A tryptophan in a surface loop is the most distinctive residue of this site on a pyridoxamine 5'-phosphate oxidase N-terminal domain-containing protein from Actinomycetota. The binder is a 63-residue minibinder. All structures here are computed, as is every verdict on whether a mutation strengthens binding, weakens it or leaves it alone; nothing is measured.

Target sequence: MTSTDHPTIPIPTDIRALLDAPNYVHLSTLRADGSPRNQVVWVGLEGDHVLVCTADWSWKAKDMRRDPRVGLSVVDMADPYRMATLKGRVVEKRRDKDCRYMDPISVKYTNLSFPSRGPDRICFVIAIERAVQHTLGFVHNPS

Starting binder sequence: MYTDDELVTMLEEALKNEEALFVDFEEELGLDDDTFFRVIRKFRERNGYAVISESQQGDIPFD

Predicted structure:
Amino acid sequence: MTSTDHPTIPIPTDIRALLDAPNYVHLSTLRADGSPRNQVVWVGLEGDHVLVCTADWSWKAKDMRRDPRVGLSVVDMADPYRMATLKGRVVEKRRDKDCRYMDPISVKYTNLSFPSRGPDRICFVIAIERAVQHTLGFVHNPS
Amino acid sequence: MYTDDELVTMLEEALKNEEALFVDFEEELGLDDDTFFRVIRKFRERNGYAVISESQQGDIPFD
Repeated sequence: MTSTDHPTIPIPTDIRALLDAPNYVHLSTLRADGSPRNQVVWVGLEGDHVLVCTADWSWKAKDMRRDPRVGLSVVDMADPYRMATLKGRVVEKRRDKDCRYMDPISVKYTNLSFPSRGPDRICFVIAIERAVQHTLGFVHNPS
Repeated sequence: MYTDDELVTMLEEALKNEEALFVDFEEELGLDDDTFFRVIRKFRERNGYAVISESQQGDIPFD
């Protein structure tokens, strides 16, 4: 038997640090016609999975429910030339009515629990298939 | 043809199945996006959840 399916990987240490810190993540999902959608999201980590929590009626949630393929990119807010790109796949969907998963994420970014609750809350669990990290030597000094 | 209030009542009934998702309701009834979003907003109001604004329809960052 060959491993021709989309095997998943542990999140590399340097990329884990980017995702664990309160950096904004750009999530790419696929529309019904196959065209890309981008959205800026918060993320959490659970082991080697990335968590994205949202309303189940949001467009990104509809996309991910239909097609599990996602892309992620992250730039360090402290050094914009330290970055990563990831290819992932949704492997699980969880109810999040009481923000069990969203609250720790919200606290990471804002030091506050998430203000909106309800049975429409859902959490997507994303396994990582590929991840590439770059730290480039540019000096960020816009005027 | 159902009113928005009737659709909210139907959604409340559908969600007694703890595995049901809001999008399952939309698909089952063939609701357009605007109708579905109005029903979600009314459902949240009726059931005491935080109000979502009309501008939150669709592709919302940090939600």

That tryptophan, the target's Trp57, lies against Phe36, Phe37 and Ile40 of the binder's third helix. The binder's second helix faces the target's Asp56, Lys62 and Arg65, and its C-terminal tail reaches the target strand containing Gln39 and Val40. Each variant is compared with the parent, the best design so far, which is initially the starting sequence.

Mutating Ala20 to Lys and Leu21 to Arg, in the loop before the second helix, is predicted to destabilize the complex. Position 20 keeps its backbone hydrogen bond to the target's Arg95. Leu21 lies against the target's Arg65 and Arg95, whereas Arg21 contacts its Asp56 and Ile122 and brings a positive charge close to Arg95, a plausible source of repulsion.

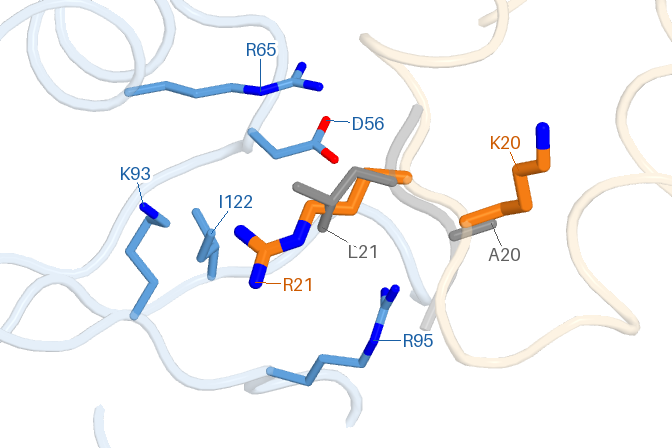
Leu21 to Arg and Ala20 to Lys near the target's Asp56, Arg65 and Arg95, with old side chains gray, new ones orange and target residues blue. The close-ups each come from a single predicted structure, whose polar contacts are dashed; the text goes by what most predictions agree on, which may be fewer bonds.

Glu18 to Lys with Ile60 to Val is predicted to leave binding essentially unchanged, and the parent stays. Position 18 bonds to the target's Arg95 through its backbone, which may explain why charge reversal is tolerated. In the tail, Val60 loses the backbone hydrogen bond to the target's Lys60, but the binder's Asp59 gains a bond to that residue.

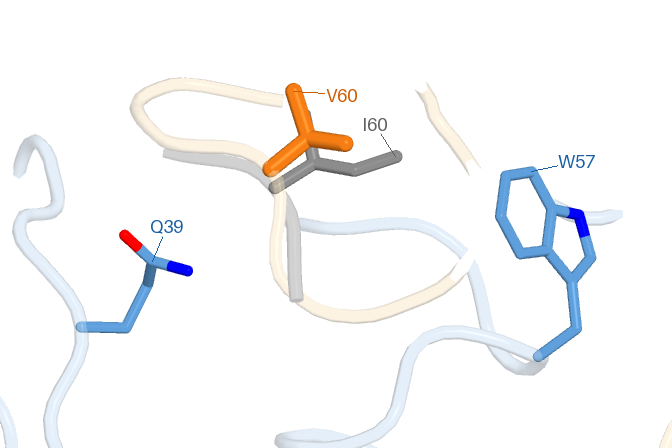
Ile60 to Val beside the target's Gln39 and Trp57.

Phe22 to Leu with Ile40 to Leu is predicted to diminish binding. The parent's Phe22, in the second helix, rests on the target's Asp56, Pro119 and Asp120, while Ile40 meets the target's Trp57. Both positions stay hydrophobic, so shape may matter, but the variant has no reliable modelled pose to show how.

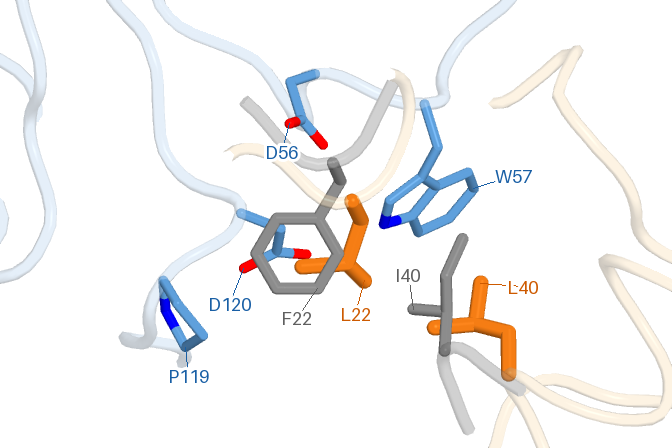
Phe22 to Leu and Ile40 to Leu with the target's Asp56, Trp57, Pro119 and Asp120.

The variant carrying Leu21 to Phe and Val23 to Phe is predicted to destabilize the complex. Both rings reach the target's Asp56, with Phe21 also meeting its Lys93 and Ile122, and Phe23 its Trp57. However, both positions leave the target's Arg65, and the binder's Phe22 loses the target's Pro119. The added bulk seems to displace existing packing.

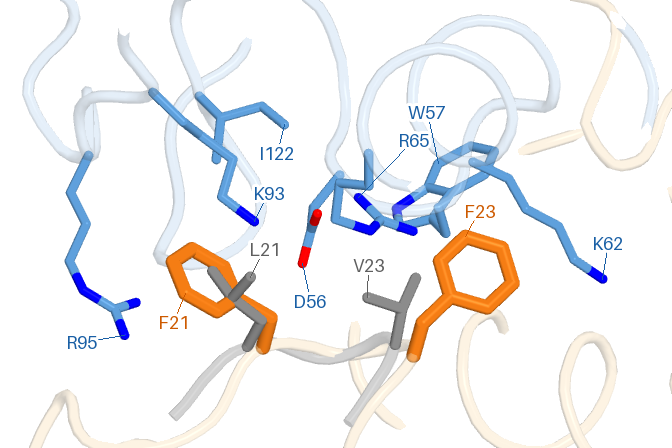
Val23 to Phe and Leu21 to Phe among the target's Asp56, Trp57, Lys62, Arg65 and Arg95.

Pairing Phe22 to Tyr with Tyr49 to Leu is predicted to diminish binding. Tyr22 touches the target's Trp57 instead of its Pro119, and Leu49, in the loop after the third helix, gives up the tyrosine's contact with the target's Gly118 and Pro119. The binder's Phe43 also leaves that proline, stripping away ring packing that probably suits its flat, nonpolar face.

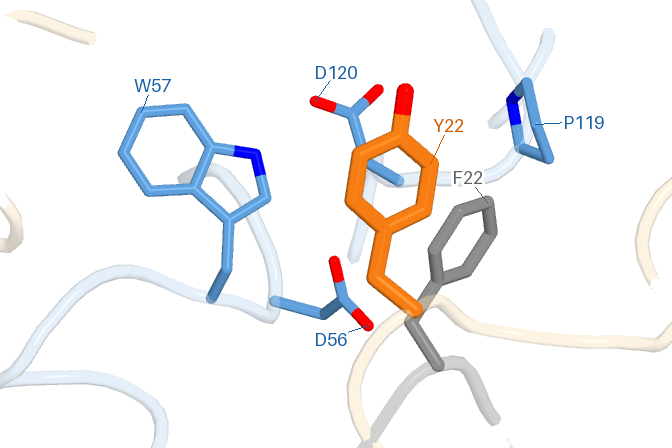
Phe22 to Tyr beside the target's Asp56, Trp57, Pro119 and Asp120.

Val23 to Arg and Ile40 to Phe together are predicted to destabilize the complex. Val23 lies against the target's Lys62 and Arg65, where arginine could be repelled, and Phe40 could crowd the target's Trp57. Without a dependable pose, both explanations remain conjecture.

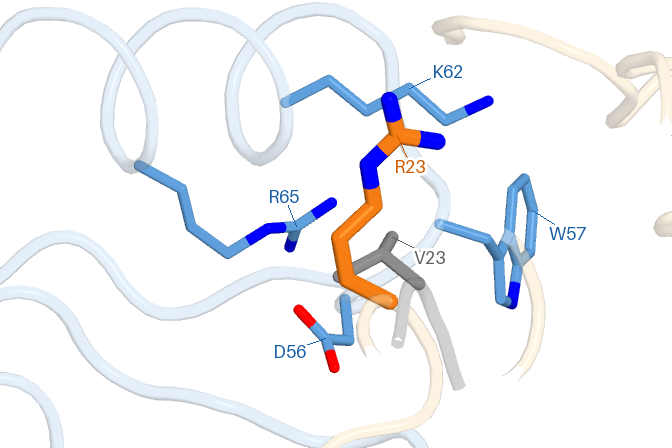
Val23 to Arg near the target's Asp56, Trp57, Lys62 and Arg65.

Glu27 to Asp with Asp59 to Tyr is predicted to diminish binding sharply. The parent's Glu27 only grazes the target's Arg65, whereas its Asp59 sits against the target's Arg37, Gln39 and Trp59. A large neutral ring in that tail position is the likelier cause, although no convincing pose emerges.

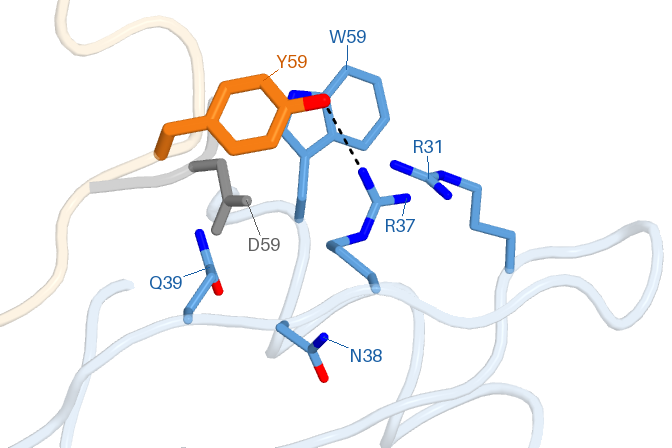
Asp59 to Tyr with the target's Arg37, Gln39 and Trp59.

Changing Ala20 to Leu and Asp24 to Ala is predicted to destabilize the complex. Leu20 preserves the backbone bond to the target's Arg95, but Ala24 cannot replace the second helix's salt bridge to the target's Arg65. That loss may contribute, as may the tail's separation from the target's Gln39.

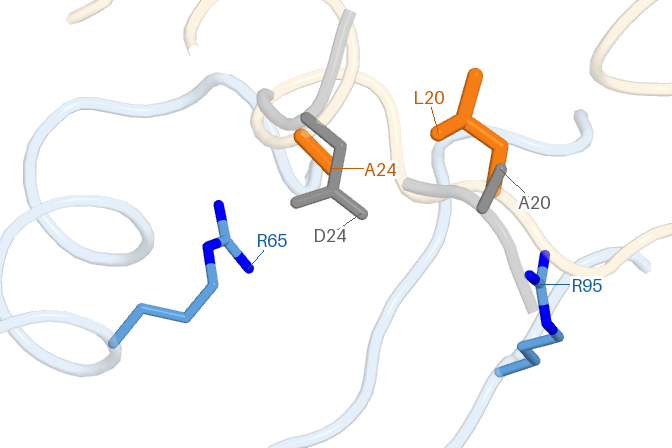
Ala20 to Leu and Asp24 to Ala beside the target's Arg65 and Arg95.

Phe37 to Leu with Arg44 to Asn, both in the third helix, is predicted to diminish binding. The parent's Phe37 meets the target's Trp57, and Arg44 hydrogen-bonds to the target's Ser116 and Arg117 backbone while pairing with its Asp120. A short, neutral asparagine is unlikely to do all this, though the variant's pose is uncertain.

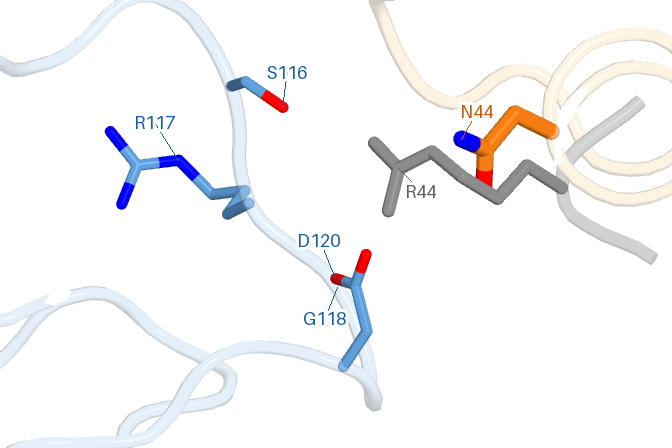
Arg44 to Asn near the target's Ser116, Arg117, Gly118 and Asp120.

For Phe22 to Lys with Asp24 to Tyr, the prediction is a strongly destabilized complex. The mutations remove both the ring on the target's Pro119 and the charge that pairs with its Arg65. No trustworthy pose is available to apportion the damage.

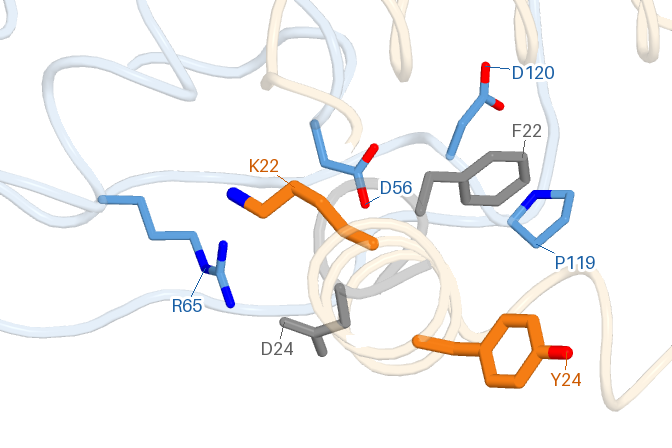
Phe22 to Lys and Asp24 to Tyr, laid onto the parent's pose, with the target's Asp56, Arg65, Pro119 and Asp120.

Glu18 to Phe with Val23 to Leu is predicted to diminish binding greatly. The parent's contacts, a backbone bond from position 18 to the target's Arg95 and Val23 against its Lys62 and Arg65, do not explain so large a loss, and the variant cannot be placed with confidence.

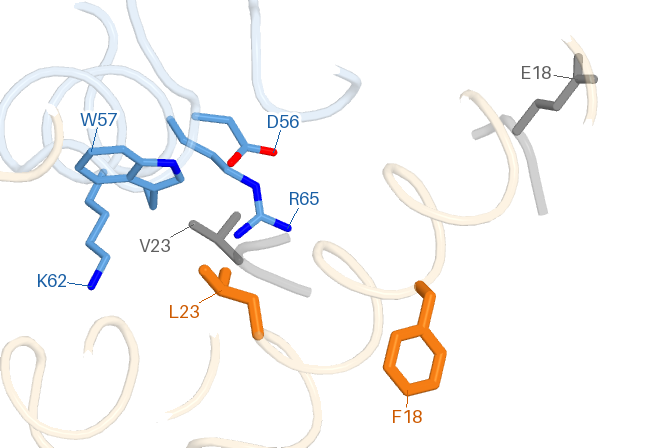
Val23 to Leu and Glu18 to Phe, laid onto the parent's pose, with the target's Asp56, Trp57, Lys62 and Arg65.

Phe22 to Tyr combined with Phe37 to Tyr is predicted to destabilize the complex. Tyr22 here retains the target's Pro119 and adds its Trp57, while Tyr37 gains a hydrogen bond to the Trp57 backbone. These local gains do not account for the result, though the tail again loses the target's Gln39.

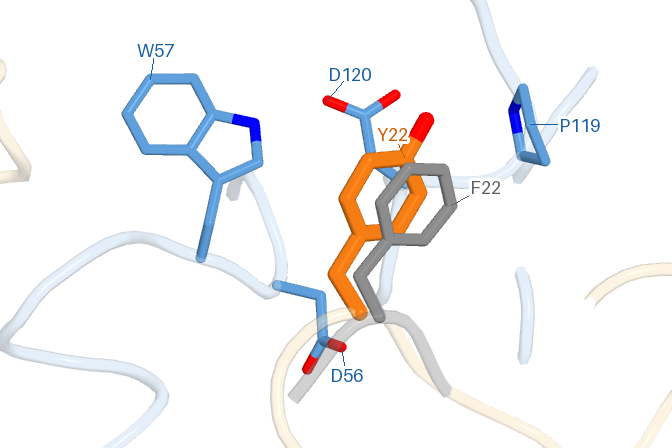
Phe22 to Tyr with the target's Asp56, Trp57, Pro119 and Asp120.

Phe22 to Lys with Arg44 to Ile is predicted to diminish binding severely. Both original residues engage the target's loop from Ser116 to Asp120, one by ring packing and the other by polar bonds. Lysine has no ring and isoleucine no polar side-chain group, so that loop plausibly goes unsupported, but there is no credible pose to confirm it.

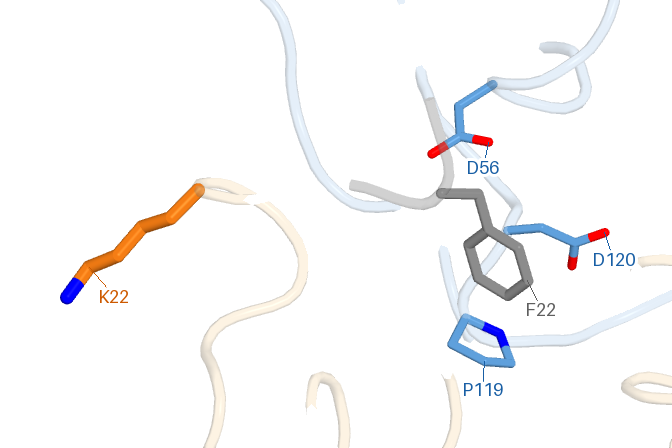
Phe22 to Lys, laid onto the parent's pose, beside the target's Asp56, Pro119 and Asp120.

Mutating Phe43 to Met and Asp59 to Glu is predicted to destabilize the complex. Met43 still touches the target's Pro119. The longer Glu59 forms a salt bridge with the target's Arg37 but leaves its Gln39, as does the binder's Pro61. The new charge pair apparently does not offset the other changes.

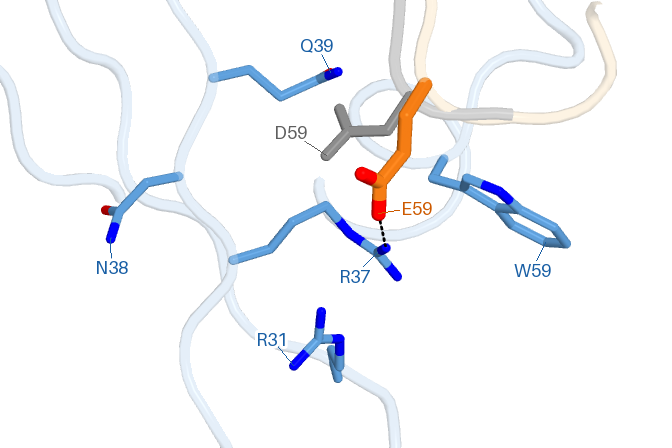
Asp59 to Glu among the target's Arg37, Gln39 and Trp59.

Ala14 to Phe with Ile60 to Met is predicted to boost binding, and this variant becomes the parent. Position 14, in the first helix, has no persistent target contact before or after, and Met60 keeps the backbone bond to the target's Lys60. The contacts do not explain the gain, and neither mutation can be credited alone.

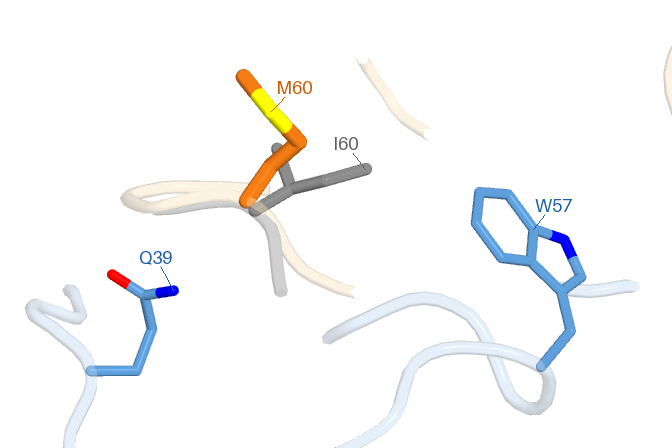
Ile60 to Met beside the target's Gln39 and Trp57.

Val23 to Thr with Gln56 to Asp is predicted to stabilize the complex, and both mutations are carried forward. Thr23 trades packing on the target's Trp57, Lys62 and Arg65 for a backbone hydrogen bond to the target's Asp56. In the tail, the binder's new Asp56 settles against the target's Trp57, which the glutamine only brushed, and the binder's Gln57 gains a backbone bond to the target's Trp59. Threonine keeps valine's compact shape while adding polarity, which may suit these charged surroundings.

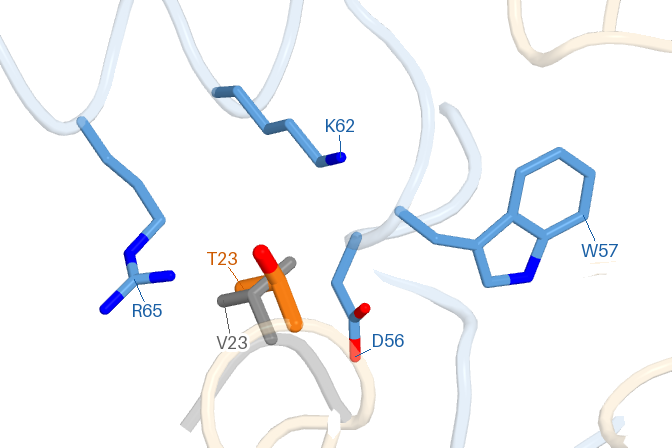
Val23 to Thr near the target's Asp56, Trp57, Lys62 and Arg65.

Thr23 to Asp with Pro61 to Ser is predicted to destabilize the complex markedly, so the parent is retained. Asp23 forms salt bridges with the target's Lys62 and Arg65 but loses the backbone bond to its Asp56. Ser61 scarcely reaches the target's Val40, against which the proline rested, and the binder's Phe62 loses its backbone pairing with that valine. A loosened tail may outweigh the added charge pairs.

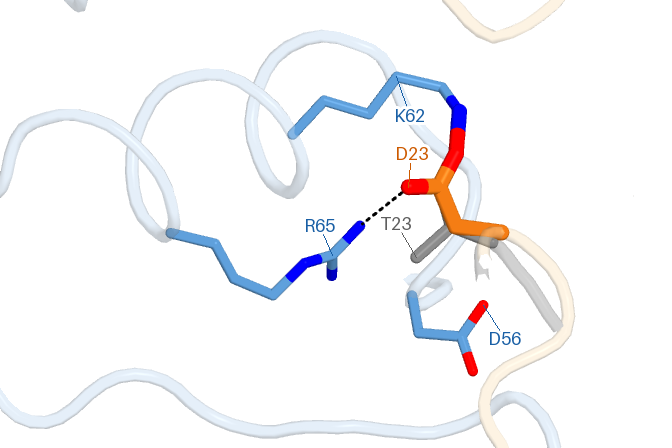
Thr23 to Asp with the target's Asp56, Lys62 and Arg65.

Val51 to Pro with Gln57 to Pro is predicted to boost binding, making this variant the parent. Position 51 remains without stable target contact. Pro57 gives up the backbone bond to the target's Trp59 and lies against the target's Trp57, which the binder's Asp56 now leaves. The binder's Asp59 regains the target's Gln39 and Trp59. Proline packs well on aromatic rings, and either proline might stiffen the loop, but their effects are not separated.

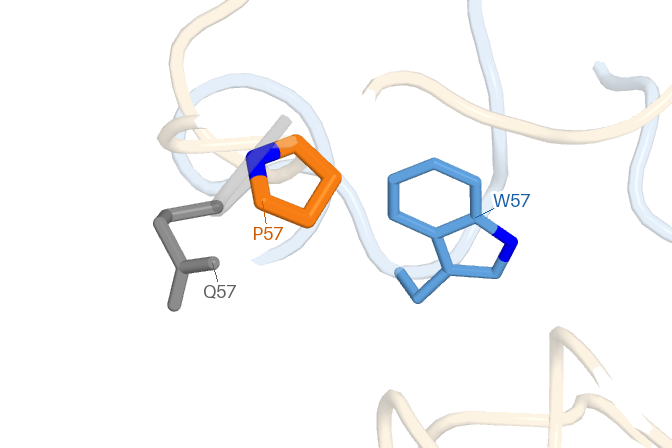
Gln57 to Pro beside the target's Trp57.

This variant is the best overall, with a confidently modelled interface and far better predicted binding than the start. It carries Phe14, Thr23, Pro51, Asp56, Pro57 and Met60.

Final binder sequence: MYTDDELVTMLEEFLKNEEALFTDFEEELGLDDDTFFRVIRKFRERNGYAPISESDPGDMPFD

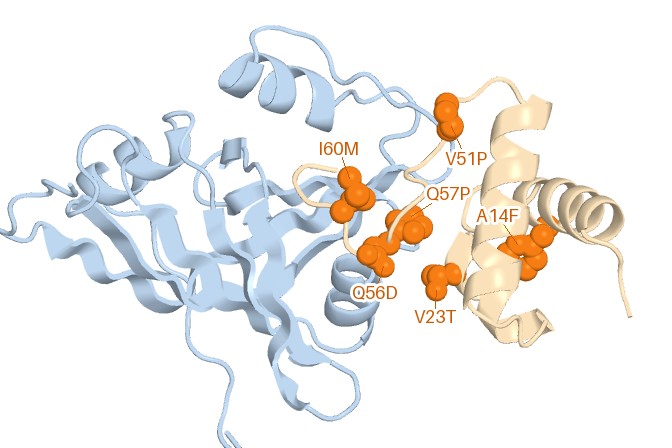
The whole final complex, with the target pale blue, the binder pale orange and side chains that differ from the start as orange spheres.

The predictions favor a binder that surrounds the target's Trp57 with nonpolar side chains, here Phe22, Phe36, Phe37, Ile40, Ile52 and Pro57. They favor rings at binder positions 22, 43 and 49 over the target's Pro119, and a long, positive Arg44 beside its Ser116 and Asp120. The target's Arg65 and Lys62 are met by the binder's acidic Asp24 and Glu26, with a compact, uncharged residue at position 23 and leucine at 21. In the tail, the favored arrangement keeps Asp59 at the target's Gln39, proline at 61, and Phe62 against the target's Tyr24 and Trp42 with its backbone paired to the target's Val40. The binder's Asp63 bonds to the target's Thr54 and Lys60, although neither it nor Phe62 is tested by mutation.

Because mutations come in pairs, individual preferences remain inferences. The predictions argue against replacing Phe22, placing bulk or charge at position 23, setting a positive side chain at 21 near the target's Arg95, and accepting new salt bridges at the expense of backbone hydrogen bonds.